Q: The target is a DUF192 domain-containing protein from Halomonas: MIPTRRLILAGLAALPLSLALSPAPLLATEGEPPTLETLPLVIHGEARRHAFTVEVARTIPERSRGLMERDHLDEEAGMLFLYRDAQSPRNGFWMYRTRIPLDIAFIGEDERIAAIRTMLPCASDQPSACPVTYPGVSYRAALEVNAGTFERLGIAEGDCVSWPGSAGHCLPAPDGGEGADPGASSAPDE

The starting minibinder is: DEEETEEDYEEFIREMTKIFKEFKKGHGGENPEEVIEKFMEKGANQDLQDPELAKRLRESLRKVLQ

Predicted structure:
Amino acid sequence: MIPTRRLILAGLAALPLSLALSPAPLLATEGEPPTLETLPLVIHGEARRHAFTVEVARTIPERSRGLMERDHLDEEAGMLFLYRDAQSPRNGFWMYRTRIPLDIAFIGEDERIAAIRTMLPCASDQPSACPVTYPGVSYRAALEVNAGTFERLGIAEGDCVSWPGSAGHCLPAPDGGEGADPGASSAPDE
Amino acid sequence: DEEETEEDYEEFIREMTKIFKEFKKGHGGENPEEVIEKFMEKGANQDLQDPELAKRLRESLRKVLQ
Repeated sequence: MIPTRRLILAGLAALPLSLALSPAPLLATEGEPPTLETLPLVIHGEARRHAFTVEVARTIPERSRGLMERDHLDEEAGMLFLYRDAQSPRNGFWMYRTRIPLDIAFIGEDERIAAIRTMLPCASDQPSACPVTYPGVSYRAALEVNAGTFERLGIAEGDCVSWPGSAGHCLPAPDGGEGADPGASSAPDE
Repeated sequence: DEEETEEDYEEFIREMTKIFKEFKKGHGGENPEEVIEKFMEKGANQDLQDPELAKRLRESLRKVLQ
């Protein structure tokens, strides 16, 4: 006798699995990112020192977000990207979701600006349409500021950059390096 | 302590995978592995010197293209 009463019940699988943390609202509040650490930063130009207050991107997510979705950056503000390891000349930056035109300085192991680029906002909301800006040099740090800032201030490749926790390479040369040359700079920073 | 945390990896991969979903719309009909490598060169490539992060990101992106 074949049991004909065996309906294939829609298995009422009670799913008592609640993953913990159901109350964790997704904090995808892109308009209010966590406050980053800020530091004073000095660029030692030929004629004078230039002071900035920079937000610091130290972690993978912080660097990946960068200045995305910001509408404003104060004239003396910027973002300093810090890396544990030297970055390849092919490790570039893009302007996807970045609304502020930016200048970027790629800073070498010697804490000198090795390359400067200007980056315009991507005109498309399609990330595939956003070009990458390549440094063409190795770097250990990068500094983003408002576009036109470096030209306006006469900041150029070779200028030294210092901030709290930098290696301090911007100190005057100890060996007759006090410039007798025109435009020699004194950098009495700590 | 500058060590990358598992949470940092997961957040990065999640955000990059979201961006990739938009990125691939501009690359219809191309070889899937070529599309992934073009994306890996974008603004995510600074940290992809970490081979474990790069491997995990590629795995996530391949799932998007299935």

A: All structures and binding effects discussed here are computational predictions, not laboratory measurements.

Q: Is binding impaired by E4L/F23T?

A: Yes, severely, in the prediction. Binder Leu4 still rests on target Ile60 but cannot keep Glu4's salt bridge to target Arg84. In the binder's first helix, Phe23 covers target Pro127 and Ser128, while the smaller threonine reaches only Pro127. Nearby contacts also rearrange, and neither change can be blamed alone. The starting design remains the reference, the best so far.

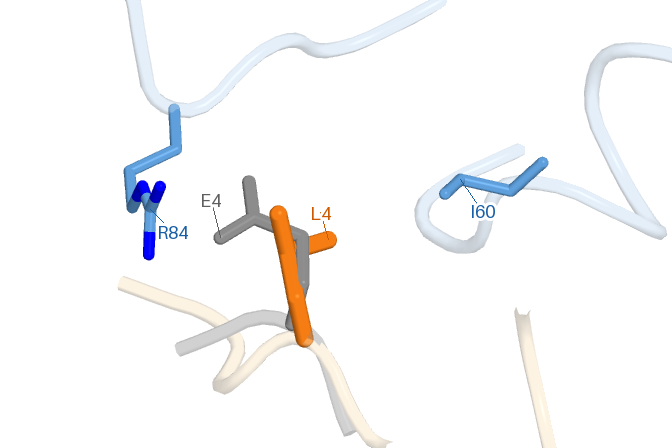
E4L beside target Ile60 and Arg84, with the old side chain gray, the new one orange and target residues blue. In every panel, a dashed line is a polar contact in that particular model; the text goes by what most predictions agree on, which may be fewer bonds.

Q: Can you tell me whether K18E improves or worsens binding?

A: It improves predicted binding, and this mutant becomes the reference. Position 18, in the first helix, has no steady target contact before or after. Elsewhere, binder Glu15 gains a salt bridge to target Arg65, and binder Asp8 meets target Thr59. A more negative helix may suit this arginine-bearing surface.

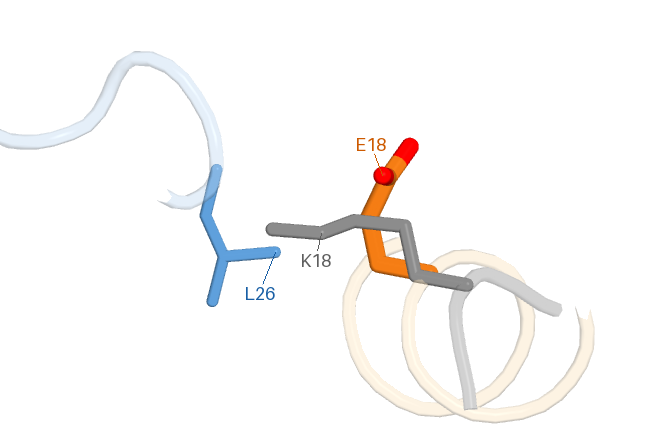
K18E, shown with target Leu26.

Q: I only have budget for mutants that improve binding. Does E22Y/K42W qualify?

A: It doesn't; predicted binding drops sharply. In the reference, binder Glu22 lies against target Pro127, while Lys42 in the second helix touches target Trp94, Ser128 and Val132 and hydrogen-bonds to the Cys130 backbone. The mutant cannot be placed reliably, so poor accommodation of the rings is only a guess.

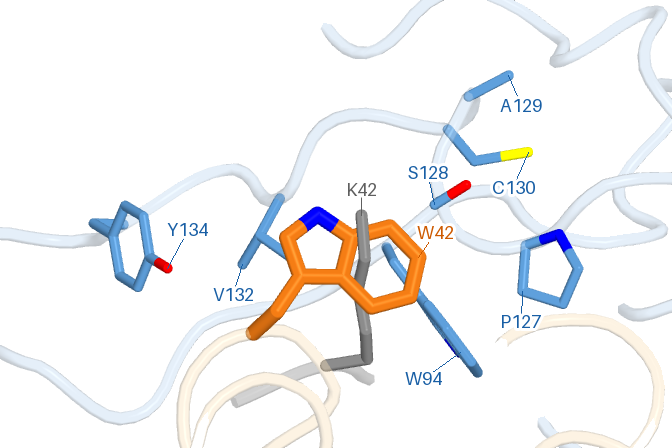
K42W among target residues including Trp94, Cys130 and Val132.

Q: Does E41V compromise binding relative to the reference?

A: No, it is predicted to roughly match it. Either side chain at this second-helix position only grazes target Val132 and Tyr134, which may explain the tolerance. Binder Gln46 loses its packing against target Asn91 at no evident cost. The reference keeps Glu41.

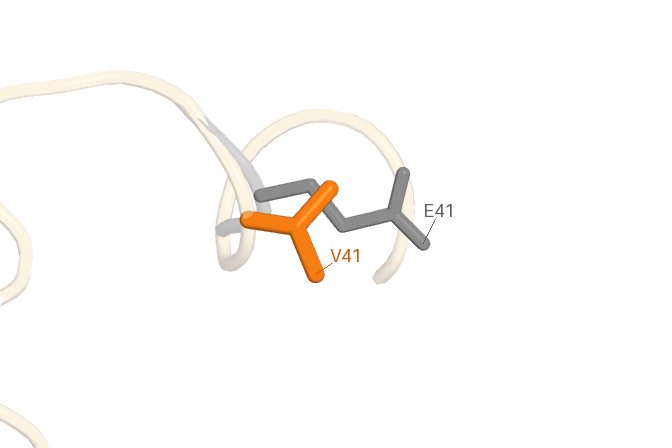
E41V, with no target residue close enough to draw.

Q: Is binding impaired by D8E/A44S?

A: Yes, modelled binding is weaker. Binder Glu8 touches target Thr59 and Pro61 just as aspartate does. In the loop after the second helix, binder Ala44 brushes target Ser64, and serine adds faint contact with target Arg63 and Gly92. These small differences don't explain the decline.

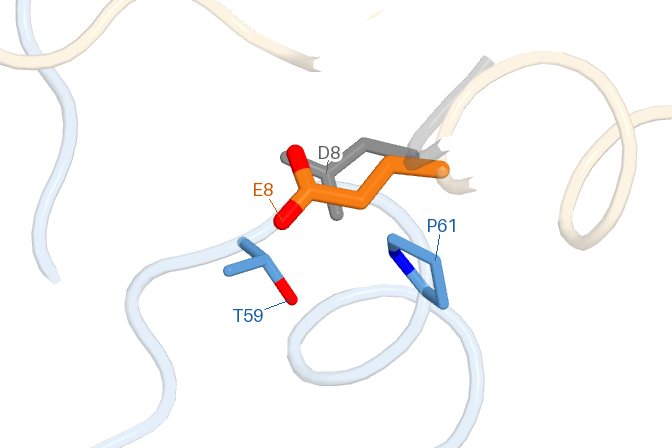
D8E beside target Thr59 and Pro61.

Q: Does D1N improve or worsen binding?

A: Neither; it looks neutral in the prediction and is not kept. The binder's first residue hardly reaches target Arg84, charged or not, so it probably contributes little. Binder Asp8 also slips off target Thr59.

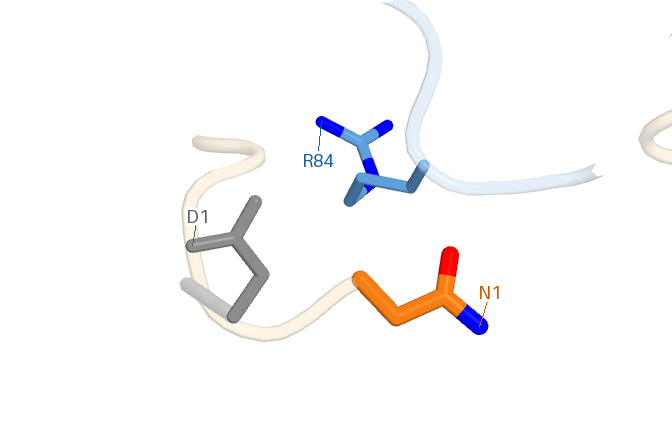
D1N near target Arg84, with the old binder laid onto the new pose.

Q: Does E4D/K42R earn a place in my budget?

A: It does; predicted binding goes up, and both changes join K18E in the reference. The binder's shorter Asp4 gives up Glu4's salt bridge, by now with target Arg63, and hydrogen-bonds to the backbone of target Ile60. Binder Arg42 leaves target Ser128, keeps Trp94, Val132 and Cys130, and bonds through its own backbone to target Tyr134. The backbones of binder Gly43 and Gln46 gain hydrogen bonds to target Gly92 and Asn91, respectively. The loop seems better seated, though neither change can be credited alone.

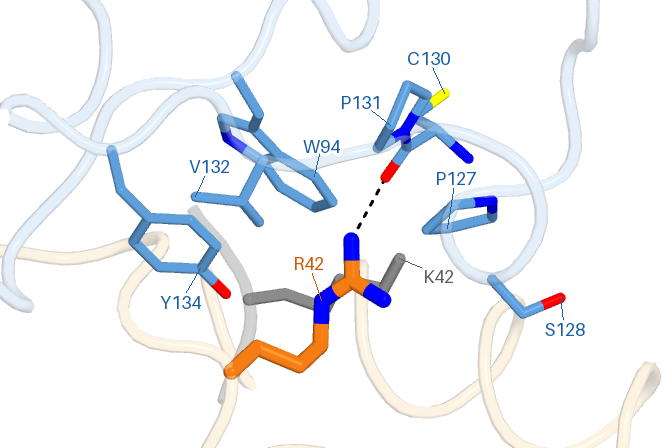
K42R among target residues including Trp94, Cys130, Val132 and Tyr134.

Q: Does N45E/Q49N compromise binding relative to this new reference?

A: Yes, the computed loss is large. Binder Gln49 hydrogen-bonds to target Asn91 and the Ala86 backbone; asparagine, one carbon shorter, makes neither bond, suggesting that reach matters. In the same binder loop, Glu45 loses Asn45's light touch on target Ser64, and Gly43 loses its bond to target Gly92.

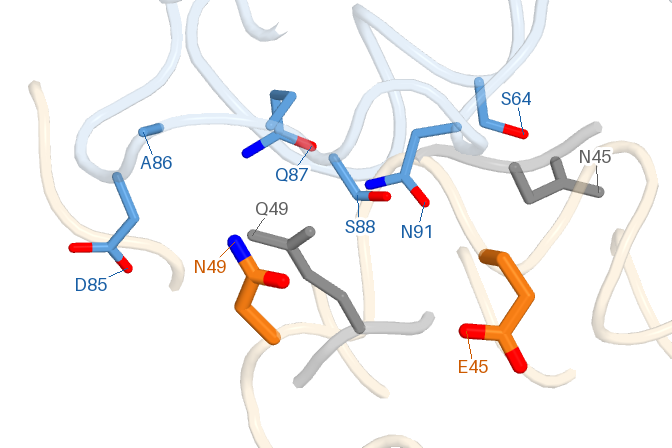
Q49N and N45E near target Ser64, Ala86, Gln87 and Asn91.

Q: Is binding impaired by I19M/H27T?

A: Yes, it is predicted to weaken. Like isoleucine, Met19 in the binder's first helix sits against target Trp94, Tyr96 and Pro127. Binder loop residue Thr27 loses His27's glancing contact with target Ser128. Flexible methionine may fit that nonpolar patch less snugly, but the contacts don't settle the cause.

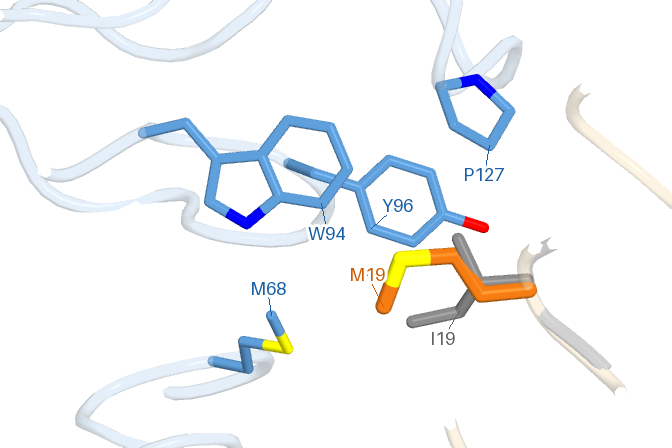
I19M with target Met68, Trp94, Tyr96 and Pro127.

Q: Can you tell me whether D8L/E22W improves or worsens binding?

A: It greatly worsens predicted binding. Binder Asp8 and Glu22 rest on target Pro61 and Pro127, respectively, and the mutant has no trustworthy placement to compare. Both changes strip negative charge from the first helix, which may matter, but no contacts confirm that.

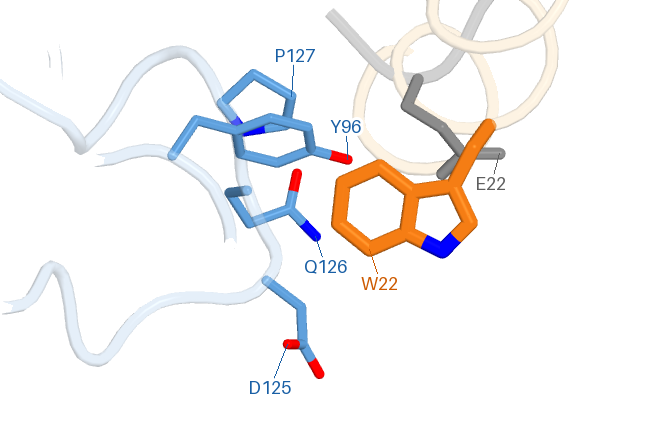
E22W with target Tyr96, Asp125, Gln126 and Pro127.

Q: Paying only for improvements, should I include D8M/A44Q?

A: No; expected binding falls steeply. Binder Met8 keeps target Pro61 and adds Thr59. Binder Ala44 now nestles against target Trp94, whereas glutamine only skims Trp94 and Gly92, and binder Arg42 loses its bond to target Tyr134. Position 44 may need something small and nonpolar, although both mutants altering it also alter Asp8.

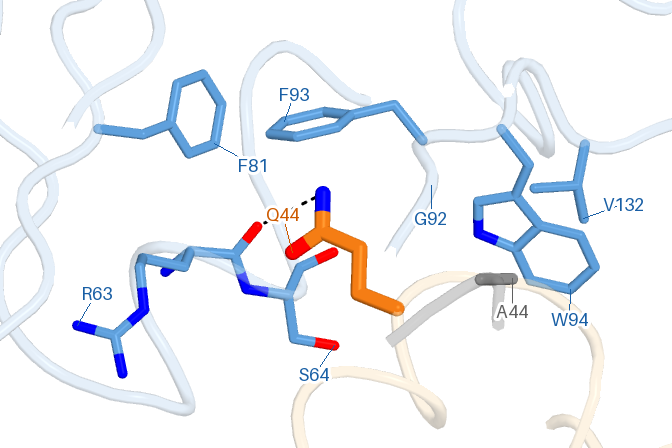
A44Q among target residues including Gly92, Phe93 and Trp94.

Q: Does Q46V/Q49N compromise binding relative to the reference?

A: Yes, heavily, as modelled. Binder Gln46 lies against target Tyr83, Asn91 and Phe93 and hydrogen-bonds to the Gly92 backbone. Valine has no polar side chain and sits instead by target Ile60, Arg63 and Ser64. Binder Asn49 again lacks glutamine's bonds. Binder Asn45 replaces Gly43 as the backbone partner of target Gly92, suggesting a shifted loop.

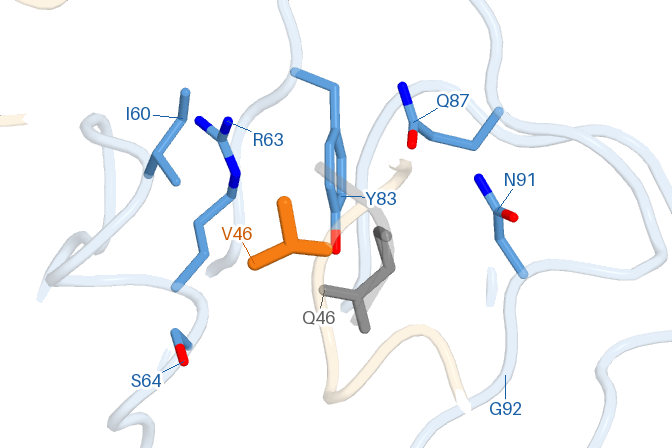
Q46V with target residues including Ile60, Arg63, Tyr83 and Asn91.

Q: Is binding impaired by D47E?

A: Yes, the prediction is worse. Either acid in this binder loop touches target Ile60 and forms a salt bridge with Arg63. However, binder Arg42, Gln46 and Gln49 lose hydrogen bonds to target Tyr134, Asn91 and Ala86, respectively. The extra carbon may preserve the bridge only by displacing the loop.

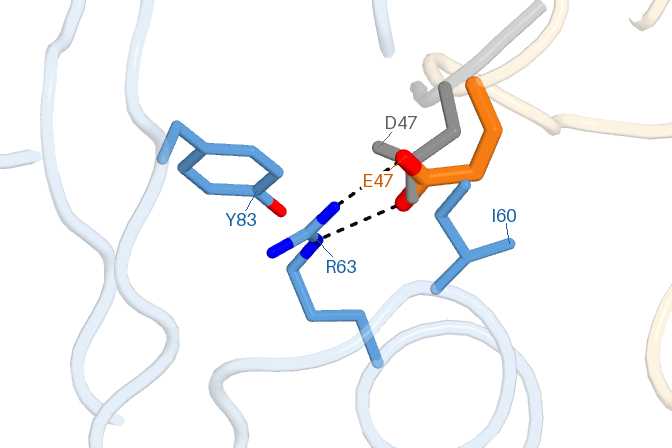
D47E beside target Ile60, Arg63 and Tyr83.

Q: Does D4F/E15Q improve or worsen binding to the target?

A: It worsens predicted binding by a wide margin. Binder Phe4 contacts target Ile60 and Arg84 but cannot make aspartate's hydrogen bond to the Ile60 backbone. Binder Gln15 exchanges the salt bridge with target Arg65 for contact with Pro61 and a hydrogen bond to Ser64. Binder Arg42 also leaves target Trp94. The new contacts apparently fail to make up for the lost acids.

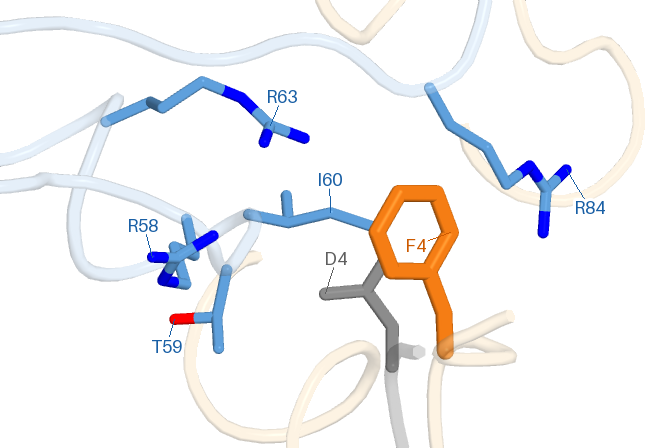
D4F near target Thr59, Ile60, Arg63 and Arg84.

Q: Does Y9W/D47Y qualify for my budget?

A: It doesn't; computed binding goes down. Tyr9 in the binder's first helix leans on target Ile60, which tryptophan scarcely reaches. Binder Tyr47 meets target Ser64, abandoning Ile60 and the Arg63 salt bridge. Binder Arg42 and Gly43 lose hydrogen bonds too, so larger rings seem to loosen the fit here.

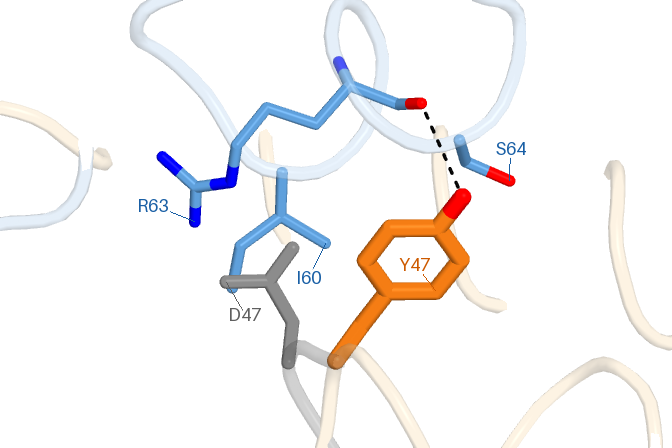
D47Y beside target Ile60, Arg63 and Ser64.

Q: Does N45E alone compromise binding?

A: No, its predicted binding about matches the reference, which stays unchanged. Binder Glu45 turns a faint contact with target Ser64 into a hydrogen bond, and binder Gln46 gains one to target Tyr83, without clear benefit. This points to Q49N, alone or in combination, as the trouble in N45E/Q49N.

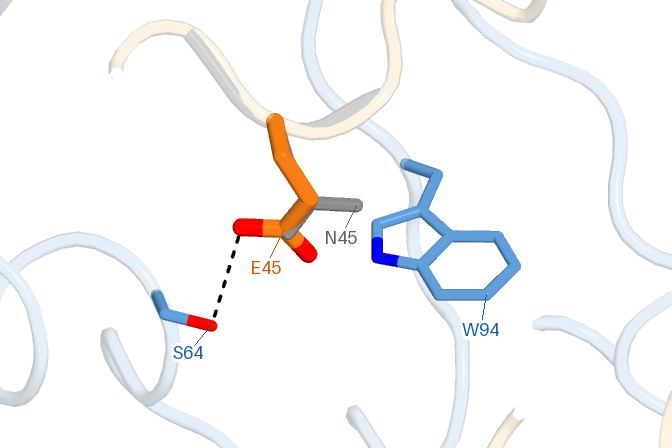
N45E with target Ser64 and Trp94.

Q: Is binding impaired by R42W?

A: Yes, the predicted damage is large. Binder Trp42 keeps target Trp94 and the Cys130 bond but trades Val132 and Tyr134 for Tyr96 and Pro127. In the adjoining binder loop, Gly43 and Gln46 lose backbone hydrogen bonds, and Ala44 leaves target Trp94. A long, flexible, positive side chain probably seats this region better than a rigid ring.

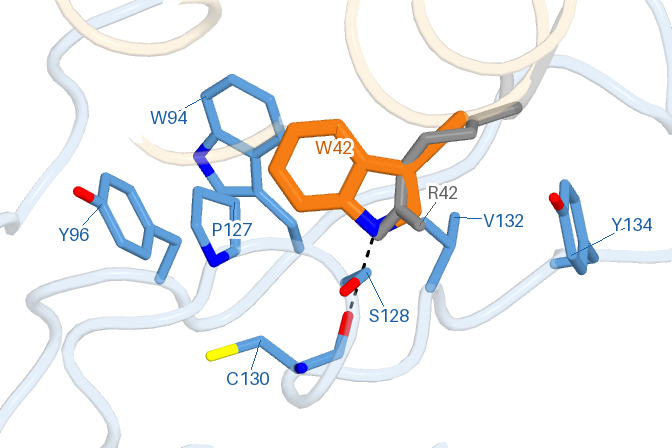
R42W among target residues including Trp94, Tyr96, Pro127 and Val132.

Q: Can you tell me whether Q46V alone improves or worsens binding?

A: It worsens modelled binding drastically, even with binder Gln49 intact. Binder Val46 touches only target Ser64, giving up Tyr83, Asn91, Gly92 and Phe93. Binder Arg42 and Gly43 also lose their bonds to target Tyr134 and Gly92. Glutamine's length and amide appear to anchor the loop.

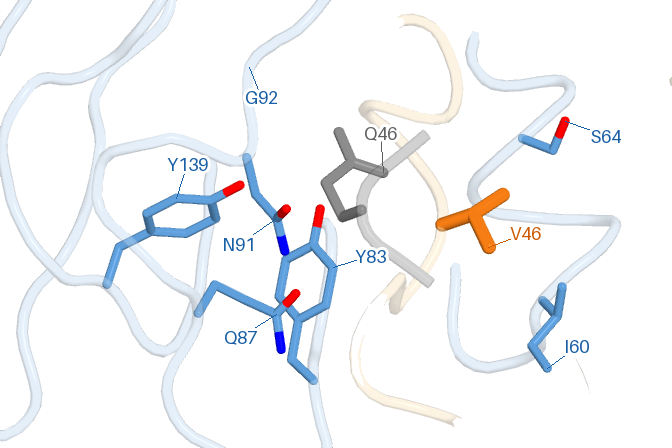
Q46V with target residues including Ser64, Tyr83, Asn91 and Gly92.

Q: Which design comes out best overall?

A: The one carrying E4D/K18E/K42R, which is predicted to bind better than the start and has a confidently modelled interface: DEEDTEEDYEEFIREMTEIFKEFKKGHGGENPEEVIEKFMERGANQDLQDPELAKRLRESLRKVLQ

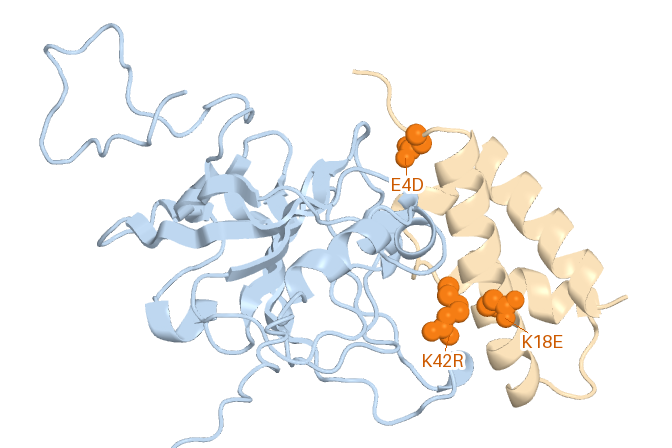
The final complex, with the target pale blue, the binder pale orange and the side chains changed by E4D/K18E/K42R as orange spheres.

Q: What does this target want from a binder?

A: The predictions favor acidic residues around the target's Ile60 to Arg65 stretch: binder Asp4 at the Ile60 backbone, Glu15 at Arg65 and the short Asp47 at Arg63, with Glu18 apparently helping indirectly. They also favor keeping the nonpolar cover, with binder Tyr9, Phe12 and Leu53 on target Ile60 and binder Ile19 and Phe23 around target Pro127, although no mutant isolates those positions.

Along the target's Asn91 to Trp94 loop and its neighbors, they favor a long, positive Arg42 on the binder, glutamine at 46 and probably 49, and apparently small residues at 43 and 44 that let the backbones meet. They argue against tryptophan at 42, valine at 46, a longer acid at 47 and, less certainly, hydrophobic replacements for the acids at 4, 8 and 22. New contacts appear to be worth little when they cost the binder's loop its hydrogen bonds.